The target was a DUF4160 domain-containing protein from Pseudomonadota, and the sequence used may represent just one domain of it.

Target sequence: MVTTARFDDVRVVIYSNDHRPCHVHVMNWEHEAVFHLRCPEGPPQLRINYGFTYRRLKLLCALLTEDLAYQCQQWKEIHGDFD

The starting binder was an antibody Fv: VH: DVQLQESGPSLVKPSQTLSLTCSVTGDSVTRDIWSWIRKFPGNRLEYMGYVDLDGDTFYNPSLKSRISITRDTSKNQYYLDLNSVTTEDTATYYCANDSNGYWGQGTLVTVSA VL: DIVLTQSPATLSVTPGNSVSLSCRASQSVSSELHWYQQKSHESPRLLIKFASVLQSGIPSRFSGSGSGTDFTLSINSVETEDFGMYFCQQDYTDLVTFGGGTKLEIK

This is the structural model for those sequences.
């Protein structure tokens, strides 16, 4: 597992044993969400939410959109391609 | 370095519409959740509502028939309209962003005949 | 509405001593609880986000803890600039609510 970013109490993680399509896990101590990155162009798209508020998810998606190039590069370094 | 500045009238007559502007610098009004909060005499805070990144709004149910929050992305401003005010709407009004928790300086609005 | 109850209402402290301020929620707000300071004639200043995340530019003598319904703001070795009002805020729901505040004053 690779932590690719941190925002407040949240970390963004790519699992080395995961499979396409390109995605990240966003998690804190209680909650998790999964975003399809839709590399390389995006925008990121929420796939699954476990407990984050709607308010948090909109802001997290916006942060991932701003960081998309880096997140897609990290996925490619770990998994070789996007899909 | 996001900054917020409230502006508008300090005195409004009962039954009129209170209209306030929040001018935002250092970030785009399209990149955050933008709120209006008021502080009554006696220091009680009340959340009024927000406009979000997509232009969607939430309003406090206690105000829903009277409140409107809008934005102008070309001016980087967002607005509060509160209709049919009474003396009970006398408060200090603040604009604030969600990401940083920055608030404007606040503007006192008195509702009086 | 989620009610946030702050205690004590007023806390008198001699500079150099440590204090803890309490905020209790009427139902769980997870970690969506934030702490503000407001001094007279100033706008609120965010100190702690998400119960425990110290904000940039805030002195390390401030810390936060808790989750669910019970939250604490701690000030280790209070300084004279720390006197003022402290509010908790929850945004677990779209209807954001605030605590009634704790006034921190010089003893």
């Amino acid at each position: 597992m690779v932590t690719t970013a941190r925002f407040d109490d949240v970390r963004v993680v790519i699992y080395s044993n995961d499979h396409r399509p390109c995605h990240v896990h966003v998690m804190n101590w209680e909650h998790e969400a999964v975003f399809h990155l839709r590399c390389p162009e995006g925008p990121p798209q929420l796939r699954i939410n476990y407990g984050f508020t709607y308010r948090r998810l909109k802001l997290l998606c916006a942060l991932l959109t701003e960081d998309l190039a880096y997140q897609c590069q990290q996925w490619k370094e770990i998994h070789g391609d996007f899909d | 370095d996001v900054q917020l500045q409230e502006s508008g009238p300090s005195l409004v007559k009962p039954s009129q519409t209170l209209s306030l502007t929040c001018s935002v610098t250092g970030d785009s009004v399209t990149r955050d959740i933008w709120s209006w909060i008021r502080k009554f005499p006696g220091n009680r805070l009340e959340y009024m509502g927000y406009v979000d990144l997509d232009g969607d709004t939430f309003y406090n149910p206690s105000l829903k028939s009277r409140i409107s929050i809008t934005r102008d992305t070309s001016k980087n401003q967002y607005y509060l309209d509160l209709n049919s005010v009474t003396t009970e709407d006398t408060a200090t009004y603040y604009c604030a962003n969600d990401s940083n928790g920055y608030w404007g300086q606040g503007t006192l609005v008195t509702v009086s005949a | 509405d989620i009610v946030l109850t702050q205690s004590p209402a007023t806390l008198s402290v001699t500079p150099g001593n440590s204090v803890s301020l309490s905020c209790r929620a009427s139902q769980s707000v997870s970690s969506e609880l934030h702490w503000y300071q407001q001094k007279s004639h100033e706008s609120p200043r965010l100190l702690i986000k998400f119960a425990s995340v110290l904000q940039s530019g805030i002195p390390s003598r401030f810390s936060g803890s808790g989750s669910g319904t019970d939250f604490t703001l701690s000030i280790n070795s209070v300084e004279t600039e720390d006197f003022g009002m402290y509010f908790c805020q929850q945004d677990y729901t779209d209807l954001v609510t605030f605590g009634g505040g704790t006034k921190l004053e010089i003893k």

The site combined a largely basic helical stretch (Tyr54, Arg55, Arg56, Lys58, Leu59, Ala62) with loops bearing Thr53, Trp29, His31 and the acidic Asp8, Asp9 and Glu30. Binder residues are marked HC for heavy chain or LC for light chain, numbered sequentially along each; unmarked residues are the target's. All structures and binding outcomes described here were computed, and none was measured.

## Trial 1: LC 32 and 91

Tryptophan in place of LC Glu32, with serine in place of LC Asp91, likely made a far poorer binder than the starting design. LC Glu32 had formed a salt bridge with Arg56, and LC Asp91 with Arg55. The variant could not be placed reliably on the target, so its contacts were unknown, but neither neutral replacement could offset an arginine's charge. The starting sequence remained the working design.

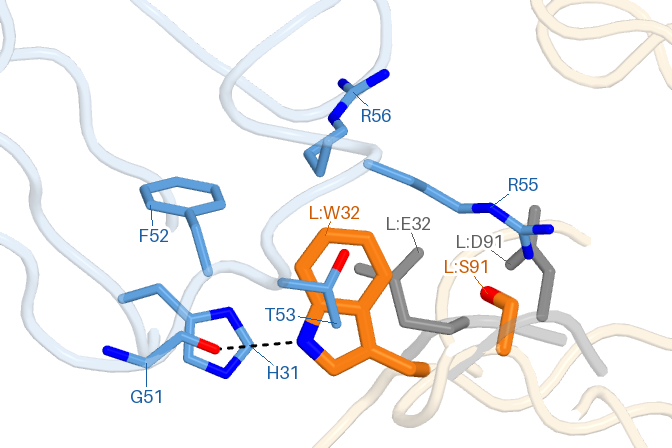
Tryptophan in place of LC Glu32 and serine in place of LC Asp91 near Arg55 and Arg56, with old side chains gray, new ones orange and target residues blue. The close-ups each come from a single predicted structure, whose polar contacts are dashed; the discussion ignores those that don't recur across predictions.

## Trial 2: LC 31 and 91

The variant with tyrosine in place of LC Ser31 and histidine in place of LC Asp91 was predicted to bind less tightly than the working design. The tyrosine only grazed Glu30, as the serine had. The histidine gave up the salt bridge to Arg55 and merely brushed that residue and Arg56, making the lost charge pairing the likelier cause.

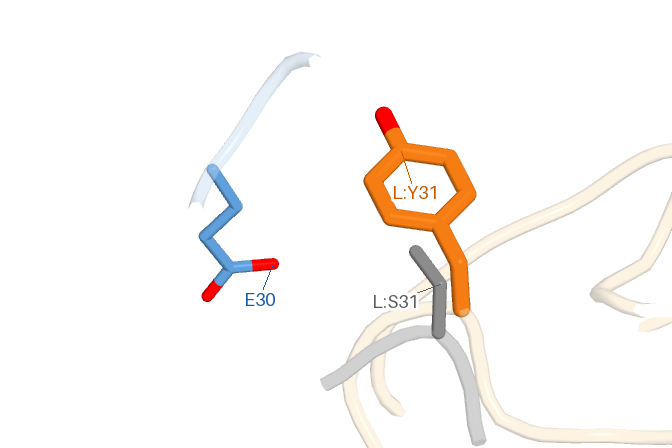
Tyrosine in place of LC Ser31, beside Glu30.

## Trial 3: HC 32 and LC 49

Relative to the working design, glutamine in place of HC Asp32 and asparagine in place of LC Lys49 made the modelled interaction much weaker. HC Asp32 had scarcely reached Leu59, whereas the framework residue LC Lys49 had formed a salt bridge with Asp8. No dependable complex emerged, though the earlier contacts suggested that a short, neutral amide was a poor substitute for the lysine.

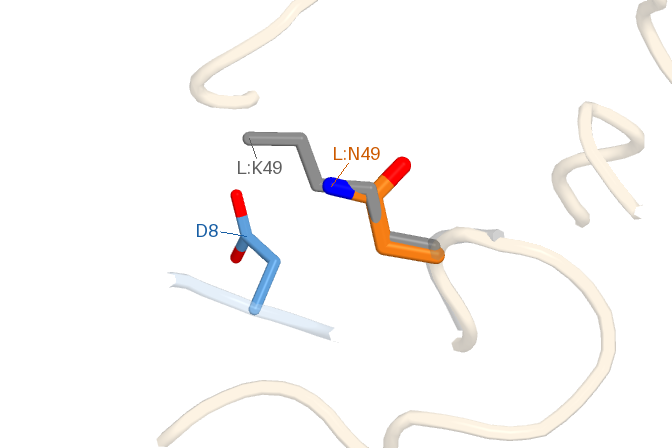
Asparagine in place of LC Lys49 near Asp8, overlaid on the earlier design's pose.

## Trial 4: HC 53 and LC 91

With lysine in place of HC Leu53 and phenylalanine in place of LC Asp91, the binder's predicted hold loosened sharply. The leucine had rested against Lys58 and Leu59; the lysine met Ala62 instead, and HC Asp54 and HC Asp56 lost their salt bridges to Lys58. The phenylalanine lay against Arg55 without pairing its charge. Either mutation could have spoiled the electrostatic match to this basic helix.

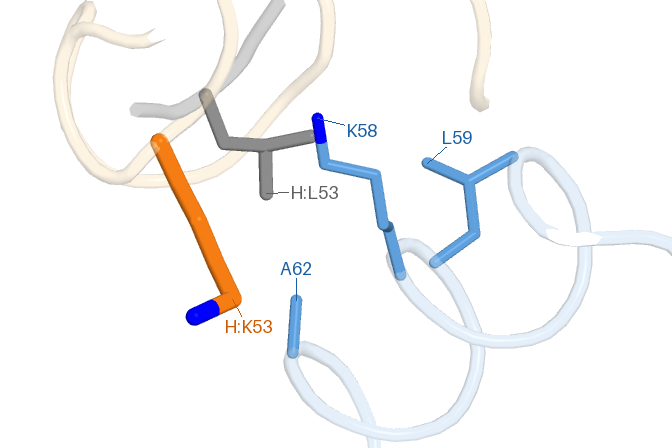
Lysine in place of HC Leu53, with Lys58, Leu59 and Ala62.

## Trial 5: LC 31 and 96

Leucine in place of LC Ser31 and aspartate in place of LC Val96 appeared to leave computed affinity higher. The leucine settled against Glu30, which serine had hardly reached. The aspartate turned a marginal contact with Arg55 into a salt bridge, plausibly helping to compensate that charge within the interface.

Hydrogen bonds also formed from HC Asp52 to Tyr54, LC Ser30 to His31 and the LC Thr93 backbone to Arg55, while HC Asp56 lost its bridge to Lys58. Both mutations entered the working design, their separate contributions unknown.

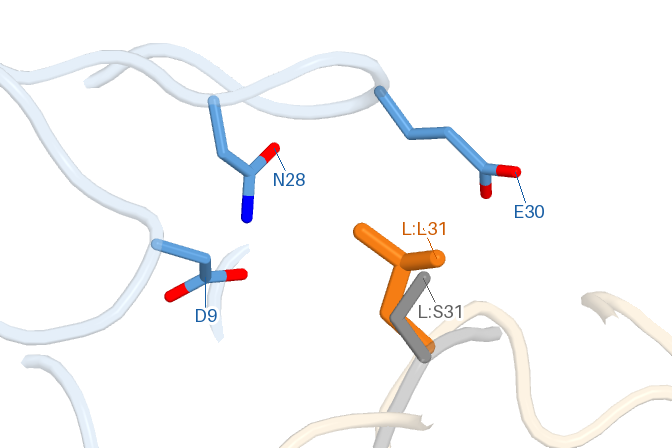
Leucine in place of LC Ser31, with Asp9, Asn28 and Glu30.

## Trial 6: LC 32 and 50

Arginine in place of LC Glu32, with tyrosine in place of LC Phe50, likely gave a far poorer binder than the working design. The new arginine paired with Asp9 but put positive charge beside Arg56, the glutamate's former partner. The tyrosine hydrogen-bonded to Asp8 yet lost the ring's contact with Arg56. Repulsion and poorer packing there probably outweighed the new bonds.

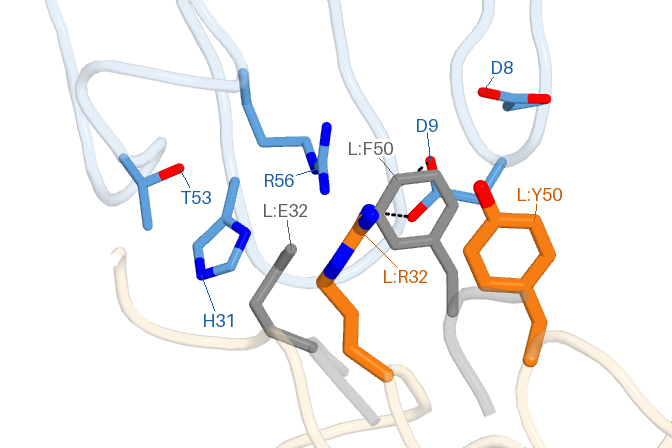
Arginine in place of LC Glu32 and tyrosine in place of LC Phe50, with Asp8, Asp9 and Arg56.

## Trial 7: HC 50 and 52

The variant with phenylalanine in place of HC Tyr50 and leucine in place of HC Asp52 was expected to bind less tightly. The phenylalanine kept contact with Arg55 but lost Tyr54. The leucine touched Tyr54, Arg55 and Lys58, but this nonpolar contact apparently did not repay the loss of the aspartate's hydrogen bond to Tyr54 and salt bridge to Lys58.

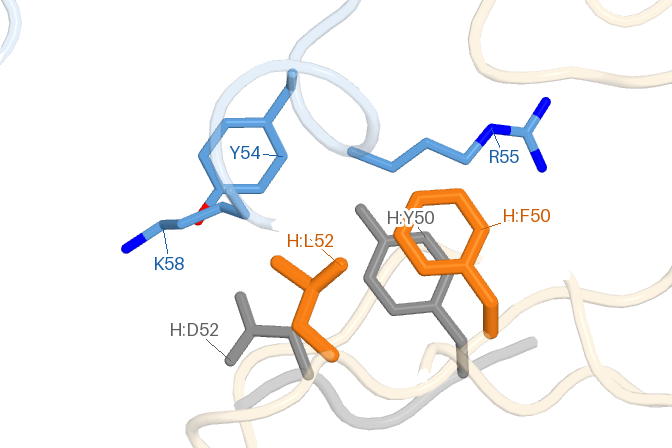
Phenylalanine in place of HC Tyr50 and leucine in place of HC Asp52, with Tyr54, Arg55 and Lys58.

## Trial 8: HC 32 and LC 53

Compared with the working design, glycine in place of HC Asp32 and threonine in place of LC Val53 weakened the predicted interaction. HC position 32 stayed at the fringe of Leu59. The valine had covered Asp8 and Asp9, whereas the similarly shaped but polar threonine met only Asp8. Contacts elsewhere were both gained and lost, leaving no clear explanation.

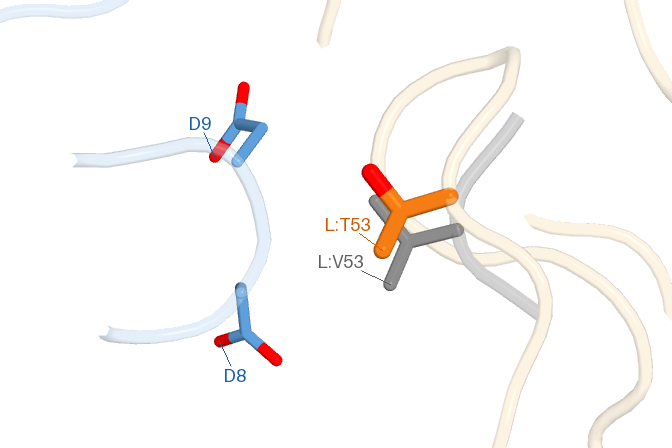
Threonine in place of LC Val53, beside Asp8 and Asp9.

## Trial 9: HC 53 and 98

With isoleucine in place of HC Leu53 and tyrosine in place of HC Asp98, the modelled hold tightened. The isoleucine reached Lys58 as well as Leu59. The tyrosine surrendered a salt bridge to Arg55 but lay along Arg55, Arg56 and Leu59 and hydrogen-bonded to the Arg56 backbone.

HC Ser99 gained contact with Leu59 as HC Ile33 lost it, and HC Asp52 lost its bridge to Lys58. With LC Asp96 already pairing Arg55, broader coverage of the helix may have been worth more than another acid. Both mutations were carried into the working design.

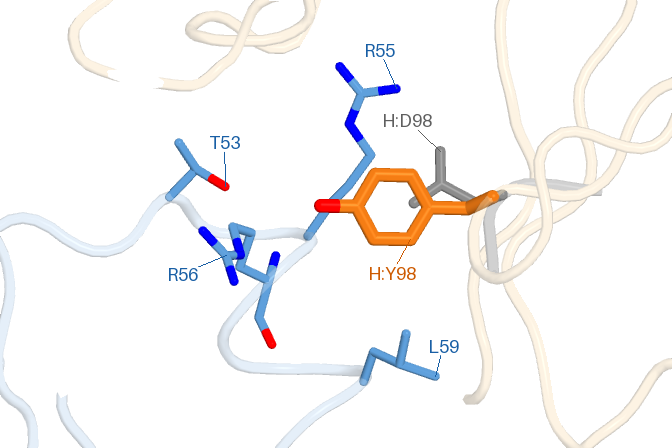
Tyrosine in place of HC Asp98, with Thr53, Arg55, Arg56 and Leu59.

## Trial 10: LC 30 and 50

Leucine in place of both LC Ser30 and LC Phe50 seemed to leave predicted affinity much lower. LC Leu30 touched Glu30 but could not reproduce the serine's hydrogen bonds to Glu30 and His31. LC Leu50 reached only Asp9, where the ring had spanned Asp8, Asp9 and Arg56. Hydrophobicity alone apparently replaced neither a hydroxyl nor a broad aromatic face.

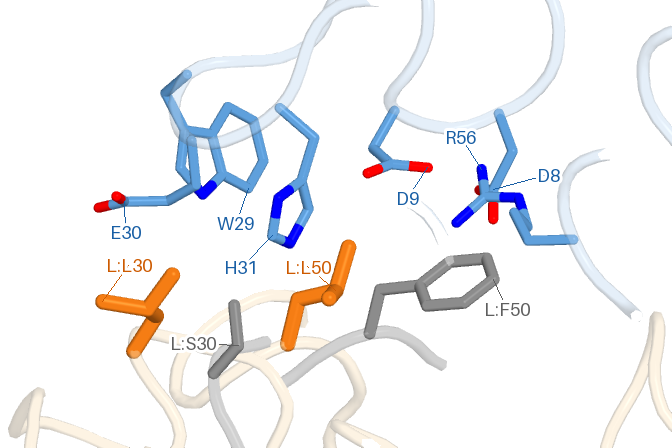
Leucine in place of LC Ser30 and LC Phe50, with Asp8, Asp9, Glu30, His31 and Arg56.

## Trial 11: LC 31 and 96

Serine in place of LC Leu31, with valine in place of LC Asp96, likely produced a far poorer binder. Restoring these starting residues removed the leucine's contact with Glu30 and the aspartate's bridge to Arg55, and the hydrogen bond from HC Tyr47 to Arg55 disappeared too. Renewed salt bridges to Lys58 did not compensate, suggesting that the pair from trial 5 still mattered alongside the HC mutations.

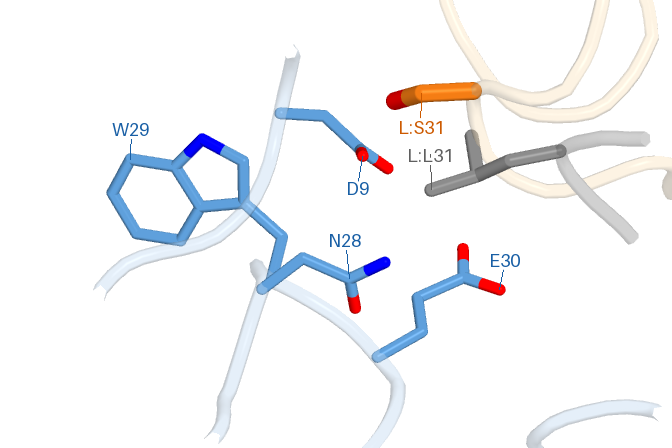
Serine in place of LC Leu31, with Asp9, Asn28, Trp29 and Glu30.

## Trial 12: LC 91 and 94

The variant with proline in place of LC Asp91 and threonine in place of LC Asp94 was predicted to bind less tightly. LC Asp91 had by then become peripheral, and the proline gained a backbone hydrogen bond with Arg55. LC Asp94, however, had held a salt bridge to Arg55, which threonine only skimmed. That loss seemed the likelier cause, although proline could also have constrained the loop.

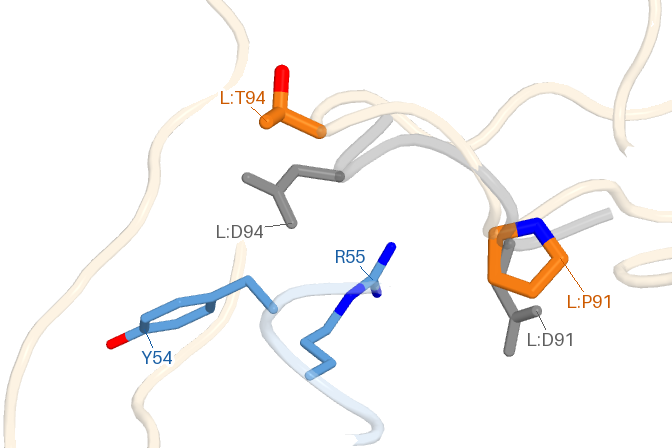
Proline in place of LC Asp91 and threonine in place of LC Asp94, with Tyr54 and Arg55.

## Trial 13: LC 93 and 96

Relative to the working design, proline in place of LC Thr93 and glutamate in place of LC Asp96 made the computed interaction much weaker. The glutamate preserved the salt bridge to Arg55, but the hydrogen bonds to that arginine from the LC 93 backbone and HC Tyr47 vanished. A stiffer loop or a longer acid may have distorted the fit despite unchanged charge.

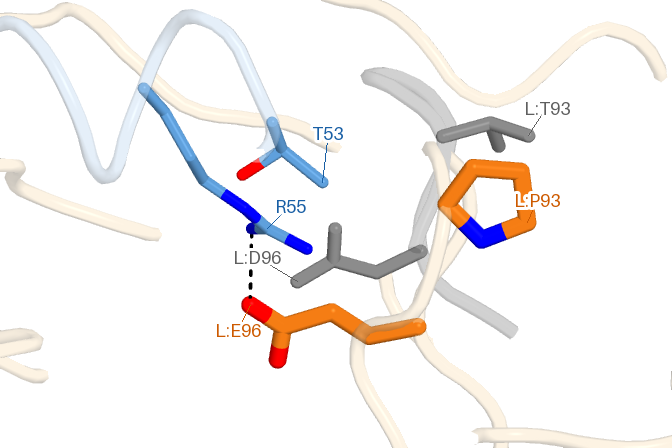
Proline in place of LC Thr93 and glutamate in place of LC Asp96, with Thr53 and Arg55.

## Trial 14: HC 50 and 52

With lysine in place of HC Tyr50 and valine in place of HC Asp52, the expected hold loosened greatly. The tyrosine had leaned on Tyr54 and Arg55, and the aspartate had hydrogen-bonded to Tyr54. The variant's binding arrangement was too uncertain to read, so repulsion between the new lysine and Arg55 remained a conjecture.

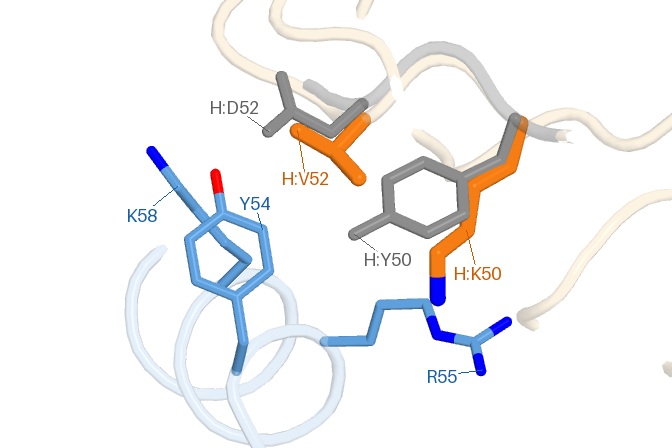
Lysine in place of HC Tyr50 and valine in place of HC Asp52, overlaid on the earlier pose with Tyr54, Arg55 and Lys58.

## Trial 15: HC 50 and LC 92

Tryptophan in place of HC Tyr50 and glutamine in place of LC Tyr92 appeared to leave predicted affinity about where it was. The tryptophan maintained aromatic contact with Tyr54 and Arg55, and the glutamine, like its predecessor, hardly engaged Thr53. LC Asp94 lost its bridge to Arg55 without evident net cost, which tempered the reading of trial 12. Neither mutation was kept.

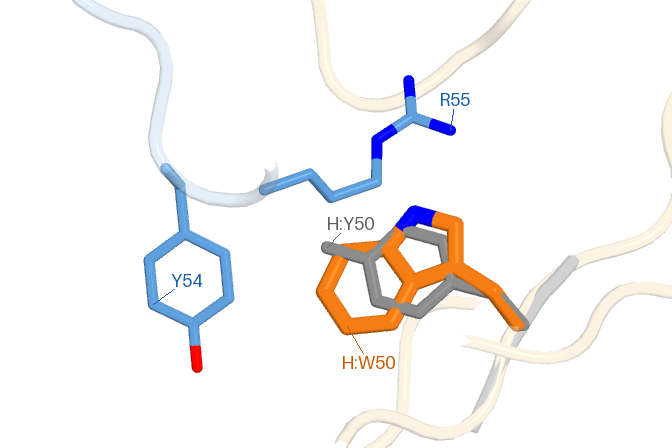
Tryptophan in place of HC Tyr50, beside Tyr54 and Arg55.

## Trial 16: HC 98 and LC 53

Aspartate in place of HC Tyr98, with threonine in place of LC Val53, likely made a poorer binder. The aspartate recovered its bridge to Arg55 and still touched Leu59, but lost the tyrosine's contacts with Arg56. LC position 53 shifted from Asp9 to Asp8. Because the same threonine had featured in trial 8's decline, the missing ring could not take all the blame.

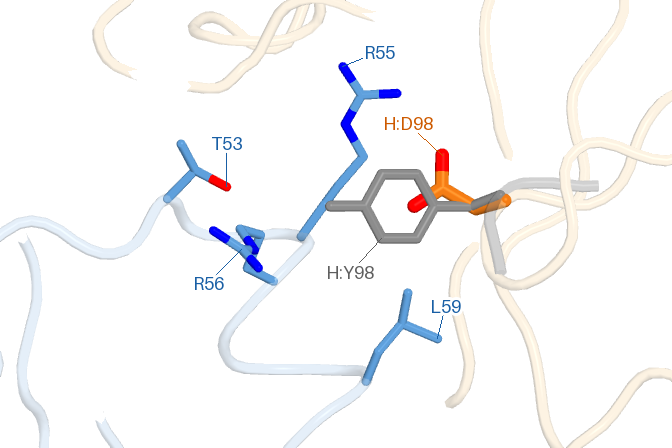
Aspartate in place of HC Tyr98, with Thr53, Arg55, Arg56 and Leu59.

## Trial 17: HC 98 and LC 94

The variant with threonine in place of HC Tyr98 and serine in place of LC Asp94 was predicted to bind far less tightly. The threonine retained only a glancing contact with Arg55, and HC Ser99 left Leu59. The serine exchanged a salt bridge to Arg55 for a backbone hydrogen bond, while LC Asp91 resumed its bridge. Offering neither a ring nor a charge, threonine plausibly served the helix poorly.

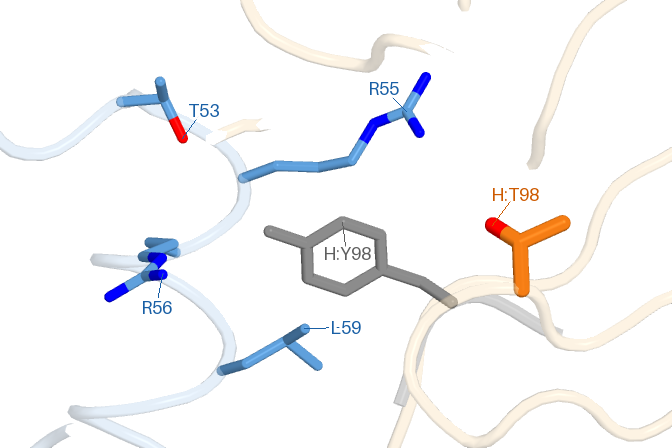
Threonine in place of HC Tyr98, with Thr53, Arg55, Arg56 and Leu59.

## The final design and the target's preferences

The best design came from trial 9, carrying HC Ile53, HC Tyr98, LC Leu31 and LC Asp96. It was predicted to bind better than the start, with a confidently modelled interface.

Final sequence: VH: DVQLQESGPSLVKPSQTLSLTCSVTGDSVTRDIWSWIRKFPGNRLEYMGYVDIDGDTFYNPSLKSRISITRDTSKNQYYLDLNSVTTEDTATYYCANYSNGYWGQGTLVTVSA VL: DIVLTQSPATLSVTPGNSVSLSCRASQSVSLELHWYQQKSHESPRLLIKFASVLQSGIPSRFSGSGSGTDFTLSINSVETEDFGMYFCQQDYTDLDTFGGGTKLEIK

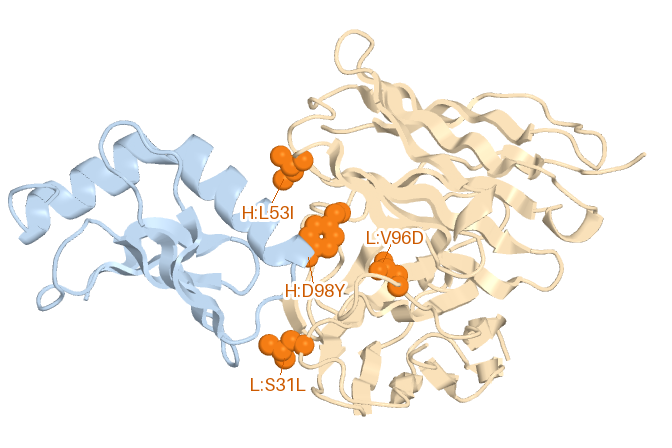
The whole final complex, with the target pale blue, the binder pale orange and side chains that differ from the start as orange spheres.

Mutations always came in pairs, so preferences at single positions remained inferences. The predictions favored surrounding Arg55 with short acids, at LC 96 and less certainly LC 94, supported by hydrogen bonds from HC Tyr47 and the LC Thr93 backbone. Along the helix they favored tyrosine at HC 98, tyrosine or tryptophan at HC 50 and a branched hydrophobic residue at HC 53, with HC Asp52 facing Tyr54 and LC Glu32 facing Arg56. At the loops, they favored LC Lys49, LC Phe50 and LC Val53 against Asp8 and Asp9, and LC Ser30 and LC Leu31 against Glu30.

The predictions disfavored pairs that put positive charge near the basic helix, introduced proline at LC 91 or 93, removed the ring at HC 98 or LC 50, or traded hydrogen-bonding side chains at HC 52 or LC 30 for aliphatic ones.